# Substitutions in a nanobody designed against a Fulvivirga IPExxxVDY family protein

A histidine in a loop of the target, an IPExxxVDY family protein from Fulvivirga, lay at the centre of the modelled binding site. The binder was a 113-residue nanobody, and each candidate was made from the best design so far, called the parent sequence. All structures and effects described here came from computation and remain unverified by experiment. Numbering runs sequentially along each chain and follows no antibody scheme.

Target sequence: MKKTRLIIDHEYEFDLLGVIASVKSYKLAWAINKKLDIRLVKQEDFILEMRNNGKANFINYLFDPETSYFHLFKNKSIEGENTHLVPELNHFDYIVKIDRHSQSFAKEEILKELKEVPWIEYIAAIEVEKLKSKDNFLT

Starting nanobody: EVQLVESGGGVVQPGGSLRLSCVASRISISTRGMAWYRQTPGNQRDWLATISSAGITKYADSVKGRFTVSRDNAKNTVYLQMNSLRPEDTALYYCRDINDNYWGQGTLVTVSS

In the starting model, binder CDR2 and CDR3 met at that histidine, target H91. Binder framework residues Y37 and W47 covered target I20, E121 and Y122, while CDR3 formed salt bridges with target K76 and D93.

## I51N and D100W

Binder I51 in CDR2 only grazed target H91, and D100 in CDR3 formed the salt bridge with target K76. Predicted affinity fell sharply, and no reliable complex emerged. Tryptophan could not supply the negative charge that paired with the lysine, but the accompanying I51N left the cause uncertain.

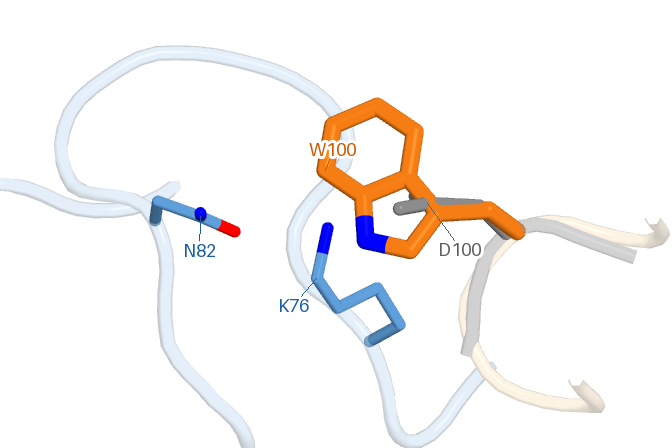
Overlay of binder D100W near target K76 and N82, with the old side chain in gray, the new one in orange and target residues in blue. Only one of the repeated predictions is pictured each time, with dashes for its possible hydrogen bonds; the text follows the consensus of the predictions, so the two can differ.

## T31V and I51V

Binder T31 in CDR1 hydrogen-bonded through its backbone to target N90, while I51 lay at the margin of target H91. The predicted effect was strongly negative, and the binder's placement became uncertain. Valine retains the backbone groups of threonine, so the contacts did not explain the result.

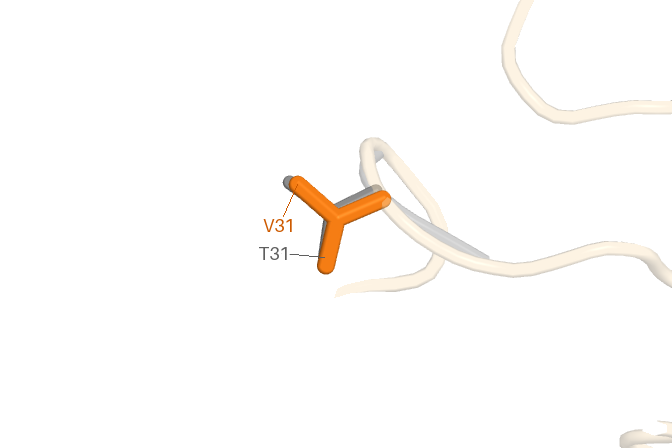
Overlay of binder T31V, with no target residue close enough to draw.

## I56Q and N101H

Binder I56 in CDR2 rested against target H91, and N101 in CDR3 brushed target S22. This candidate ranked far lower, without a dependable binding mode. A polar glutamine may have covered the histidine ring less well, although N101H could also have been responsible.

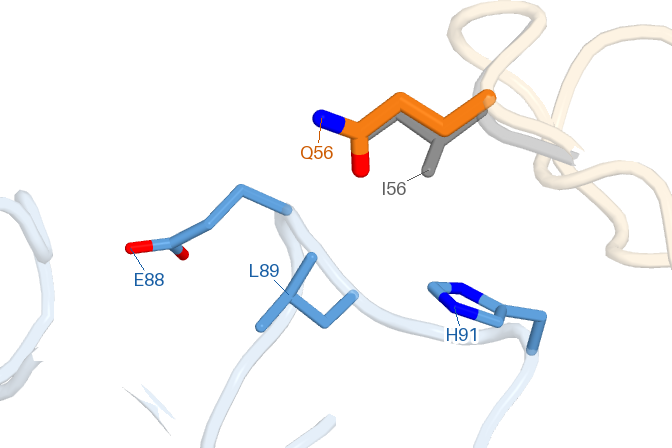
Overlay of binder I56Q near target E88, L89 and H91.

## N99Y

Binder N99 in CDR3 hydrogen-bonded to target H84 and the backbone of target N90. Tyrosine was expected to hurt binding severely, and the model settled on no clear arrangement. The ring was probably too bulky for this spot against the target's loops.

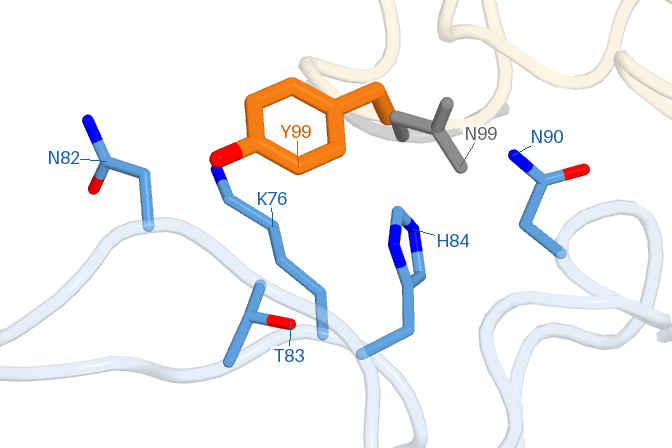
Binder N99Y near target K76, N82, H84 and N90.

## R96K and I98Y

In CDR3, binder R96 lay against target S22 and formed the salt bridge with target D93, while I98 contacted target H91. Together the substitutions caused a large fall in predicted affinity and left the interface undefined. Altered salt-bridge geometry and crowding by tyrosine were both plausible causes.

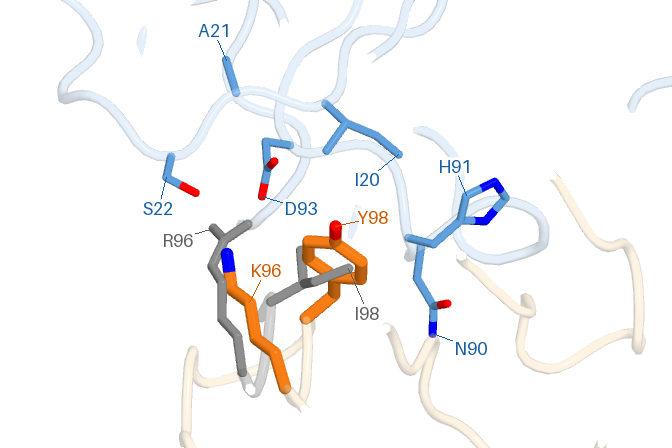
Binder R96K and I98Y near target S22, H91 and D93.

## T50S

Binder T50 in CDR2 sat against target I20 and H91. The serine variant ranked much lower and could not be docked with confidence. Serine lacks only threonine's methyl group, which suggested that this group filled useful space between the two target residues.

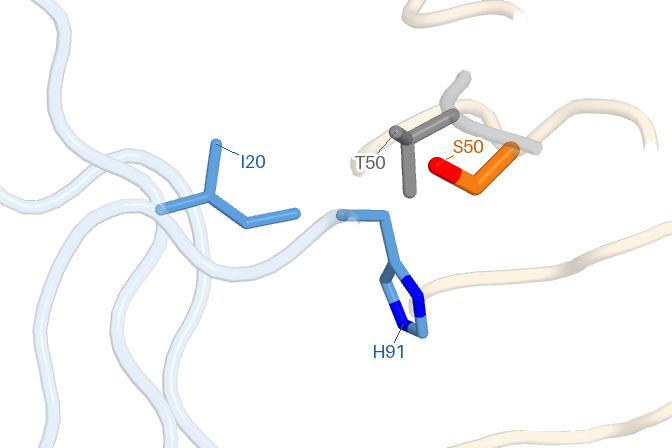
Binder T50S beside target I20 and H91.

## N99S

This substitution shortened binder N99, the hydrogen-bond partner of target H84 and the N90 backbone. Predicted affinity rose, and the candidate became the parent sequence. S99 kept the bond to H84, lost that to N90 and came to rest against target K76. Given the tyrosine result, a small polar side chain probably fitted these loops more easily.

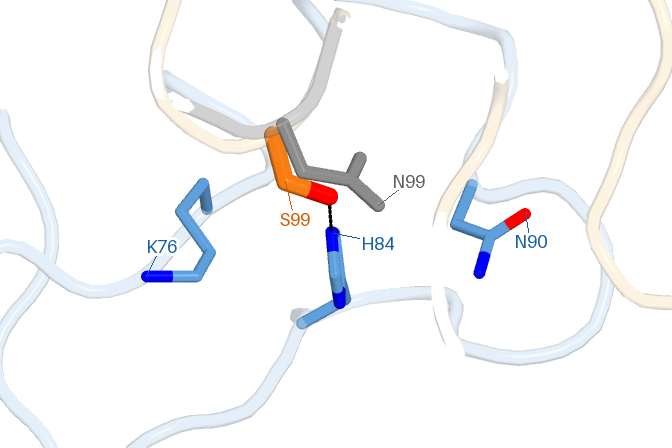
Binder N99S near target K76, H84 and N90.

## I51Q

Binder I51 made only glancing contact with target H91. The ranking was essentially unchanged, and the parent sequence was retained. Q51 was just as peripheral, consistent with a side chain that contributed little to the interface. This did not establish that the earlier asparagine and valine were harmless.

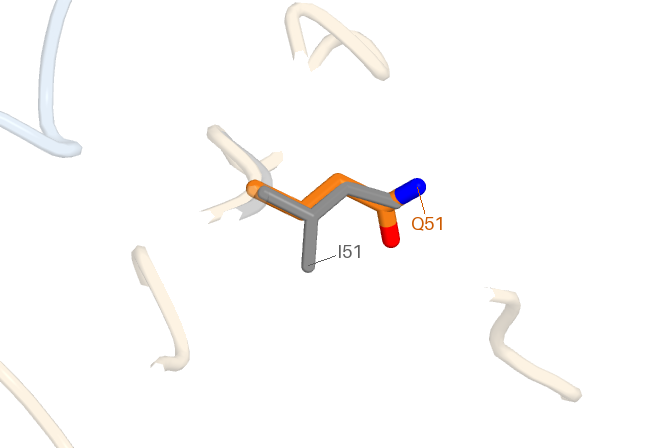
Binder I51Q, with no target residue within drawing range.

## G33I

Binder G33 in CDR1 lightly touched target N90 and H91. Isoleucine had a large negative predicted effect, with no trustworthy complex. The target loop apparently passed too close to accommodate a branched side chain where there had been none.

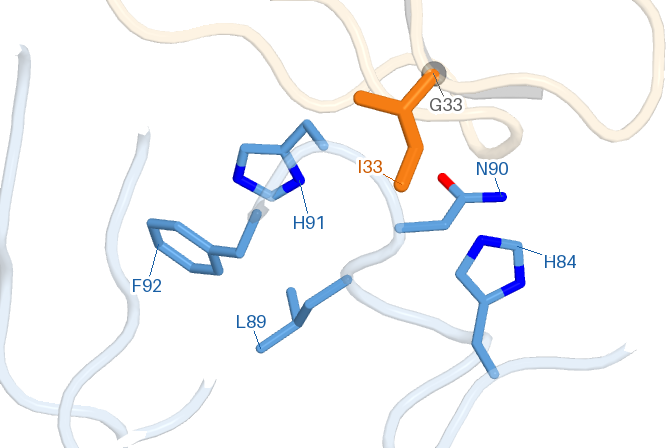
Overlay of binder G33I near target H84, N90 and H91.

## I98M and S99F

In the parent sequence, binder I98 contacted target H91 and D93, while S99 touched target K76 and hydrogen-bonded to target H84. The pair was expected to hurt binding greatly. M98 kept only the H91 contact, and F99 lay against target K76, N82 and H84 without the hydrogen bond. Trading a polar bond for aromatic bulk may have been costly, in line with N99Y, but the share due to I98M was unknown.

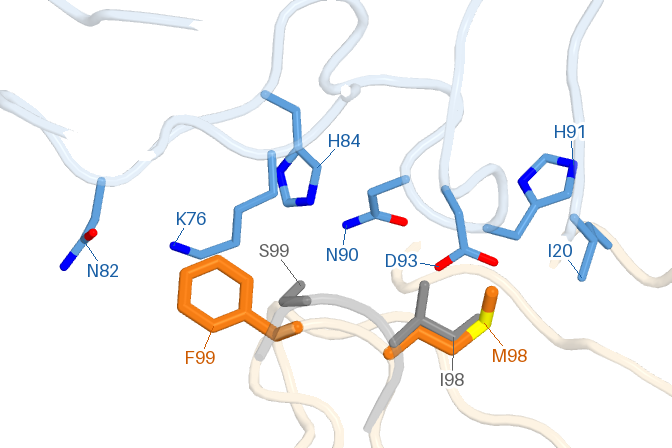
Binder I98M and S99F near target K76, N82, H84, H91 and D93.

## R96E

Binder R96 contacted target S22 and paired with target D93. Predicted affinity fell steeply. The nanobody adopted a different orientation, in which E96 hydrogen-bonded to target W119. Placing a negative charge opposite the aspartate probably destabilized the original arrangement.

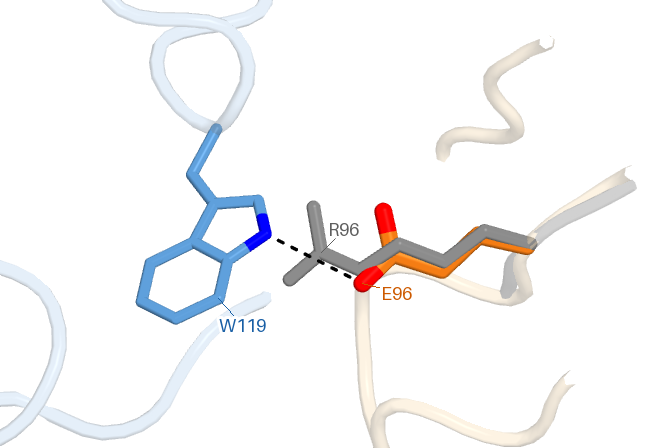
Overlay of binder R96E near target W119.

## S53T and K58I

In CDR2, binder S53 hydrogen-bonded to target N90 through both backbone and side chain, and K58 lay against target Y122. The candidate ranked higher, and both substitutions were carried forward. T53 kept the hydrogen bonds and added packing against N90, while I58 reached target H91 and F92 as well as Y122. Binder T31 and S99 also gained hydrogen bonds to target N82. Closer nonpolar contact or removal of the lysine's charge could have helped, but neither substitution was tested alone.

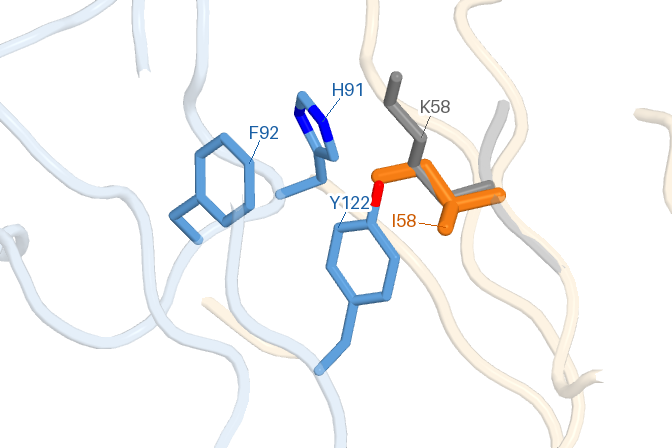
Binder K58I beside target H91, F92 and Y122.

## T31I and I56Y

Binder T31 now hydrogen-bonded to target N82 and N90, and I56 still covered target H91. The predicted effect was about neutral, so the parent sequence stayed. I31 kept a backbone bond to N82 and leaned against it but lost the other hydrogen bonds, while Y56 contacted target L89 instead of H91. New packing may have offset the lost contacts.

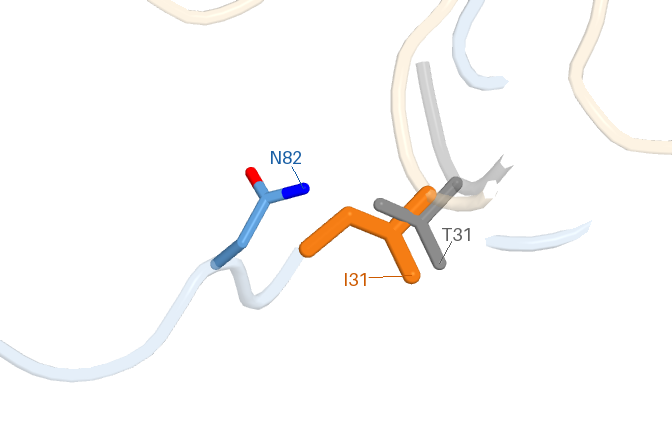
Binder T31I beside target N82.

## R96K

Binder R96, still against target S22 and bridged to target D93, was replaced by lysine alone. Predicted affinity fell heavily, and no credible binding mode remained. Positive charge was therefore insufficient. Together with R96E, this suggested that the site needed arginine's reach and its flat guanidinium group, which is well shaped to pair with a carboxylate.

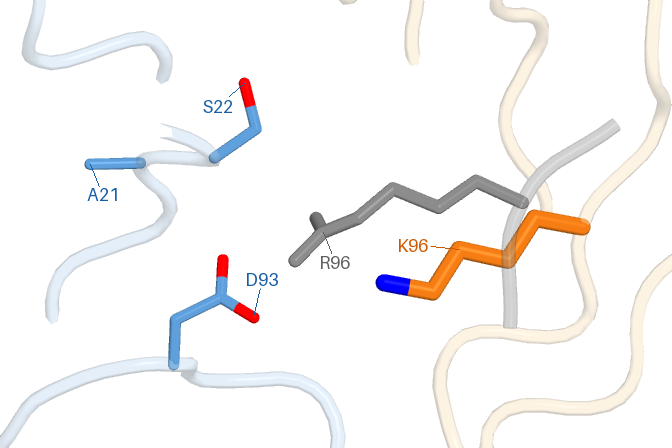
Binder R96K near target A21, S22 and D93.

## I58R

Binder I58 nestled against the rings of target H91, F92 and Y122. Arginine ranked far below the parent sequence, and the complex was poorly defined. A long, positively charged side chain may have suited this patch badly, with arginine harder to accommodate than the slimmer lysine of the starting design.

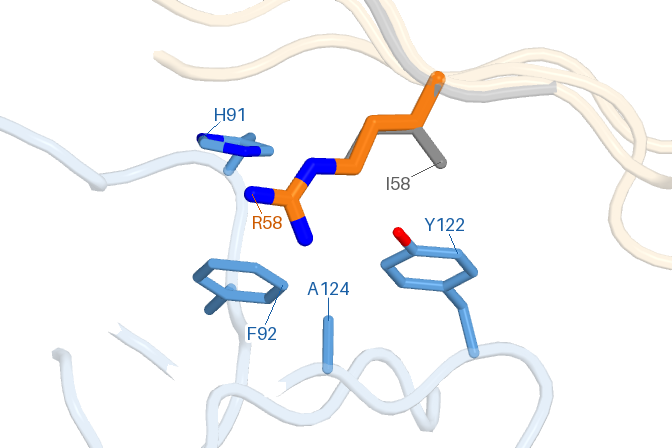
Overlay of binder I58R near target H91, F92 and Y122.

## I58E

Glutamate replaced binder I58 at its contact with target H91, F92 and Y122. The predicted effect was positive, and the candidate became the parent sequence. E58 gave up H91 and F92 but stayed against Y122 and hydrogen-bonded to it. A carboxylate can accept a bond from the tyrosine hydroxyl, which neither isoleucine nor the basic side chains could do, and this probably outweighed the lost packing.

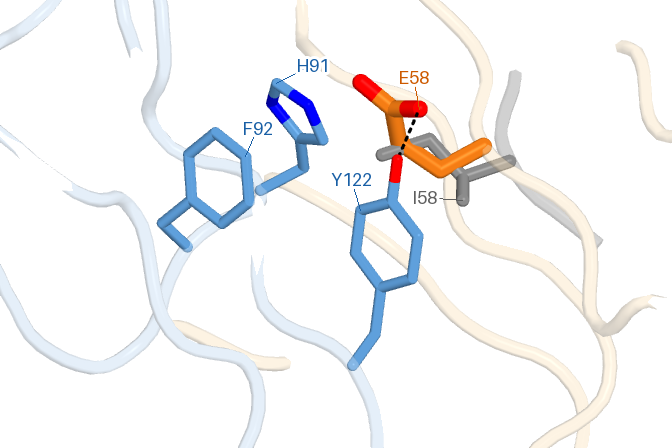
Binder I58E beside target H91, F92 and Y122.

## The resulting design and what the target favored

The best design carried S53T, K58E and N99S. It ranked far higher than the starting nanobody, and its interface was predicted with confidence.

Final nanobody: EVQLVESGGGVVQPGGSLRLSCVASRISISTRGMAWYRQTPGNQRDWLATISTAGITEYADSVKGRFTVSRDNAKNTVYLQMNSLRPEDTALYYCRDISDNYWGQGTLVTVSS

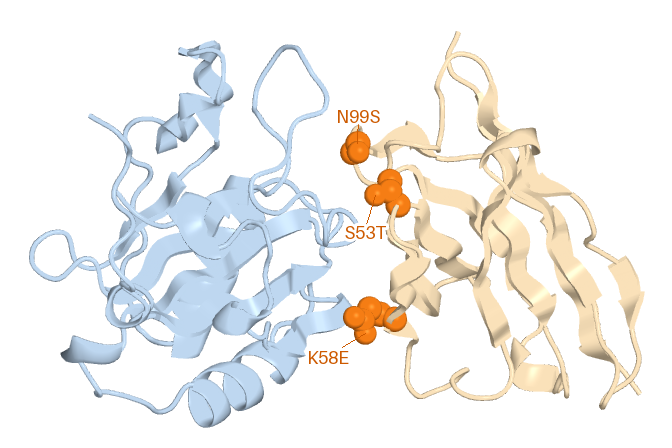
The final complex, with the target in pale blue, the binder in pale orange and the side chains that differ from the start as orange spheres.

The predictions favored close cover of target H91 by binder T50, S52, I56 and I98, with threonine preferred over serine at position 50 and glycine over isoleucine at nearby position 33. Target D93 called specifically for arginine at binder position 96, and target Y122 was best served by a hydrogen-bond acceptor, glutamate, at position 58. Binder position 99 suited a small polar residue, and in the final model S99 bonded to target N82.

Binder T31 and T53 supplied hydrogen bonds to target N90, and D100 paired with target K76, although these positions were only varied alongside others. Binder Y37 and W47 covered the patch formed by target I20, E121 and Y122 and were never varied. The predictions argued against aromatic bulk at binder position 99, a branched side chain at 33, serine at 50, arginine at 58, and lysine or glutamate at 96.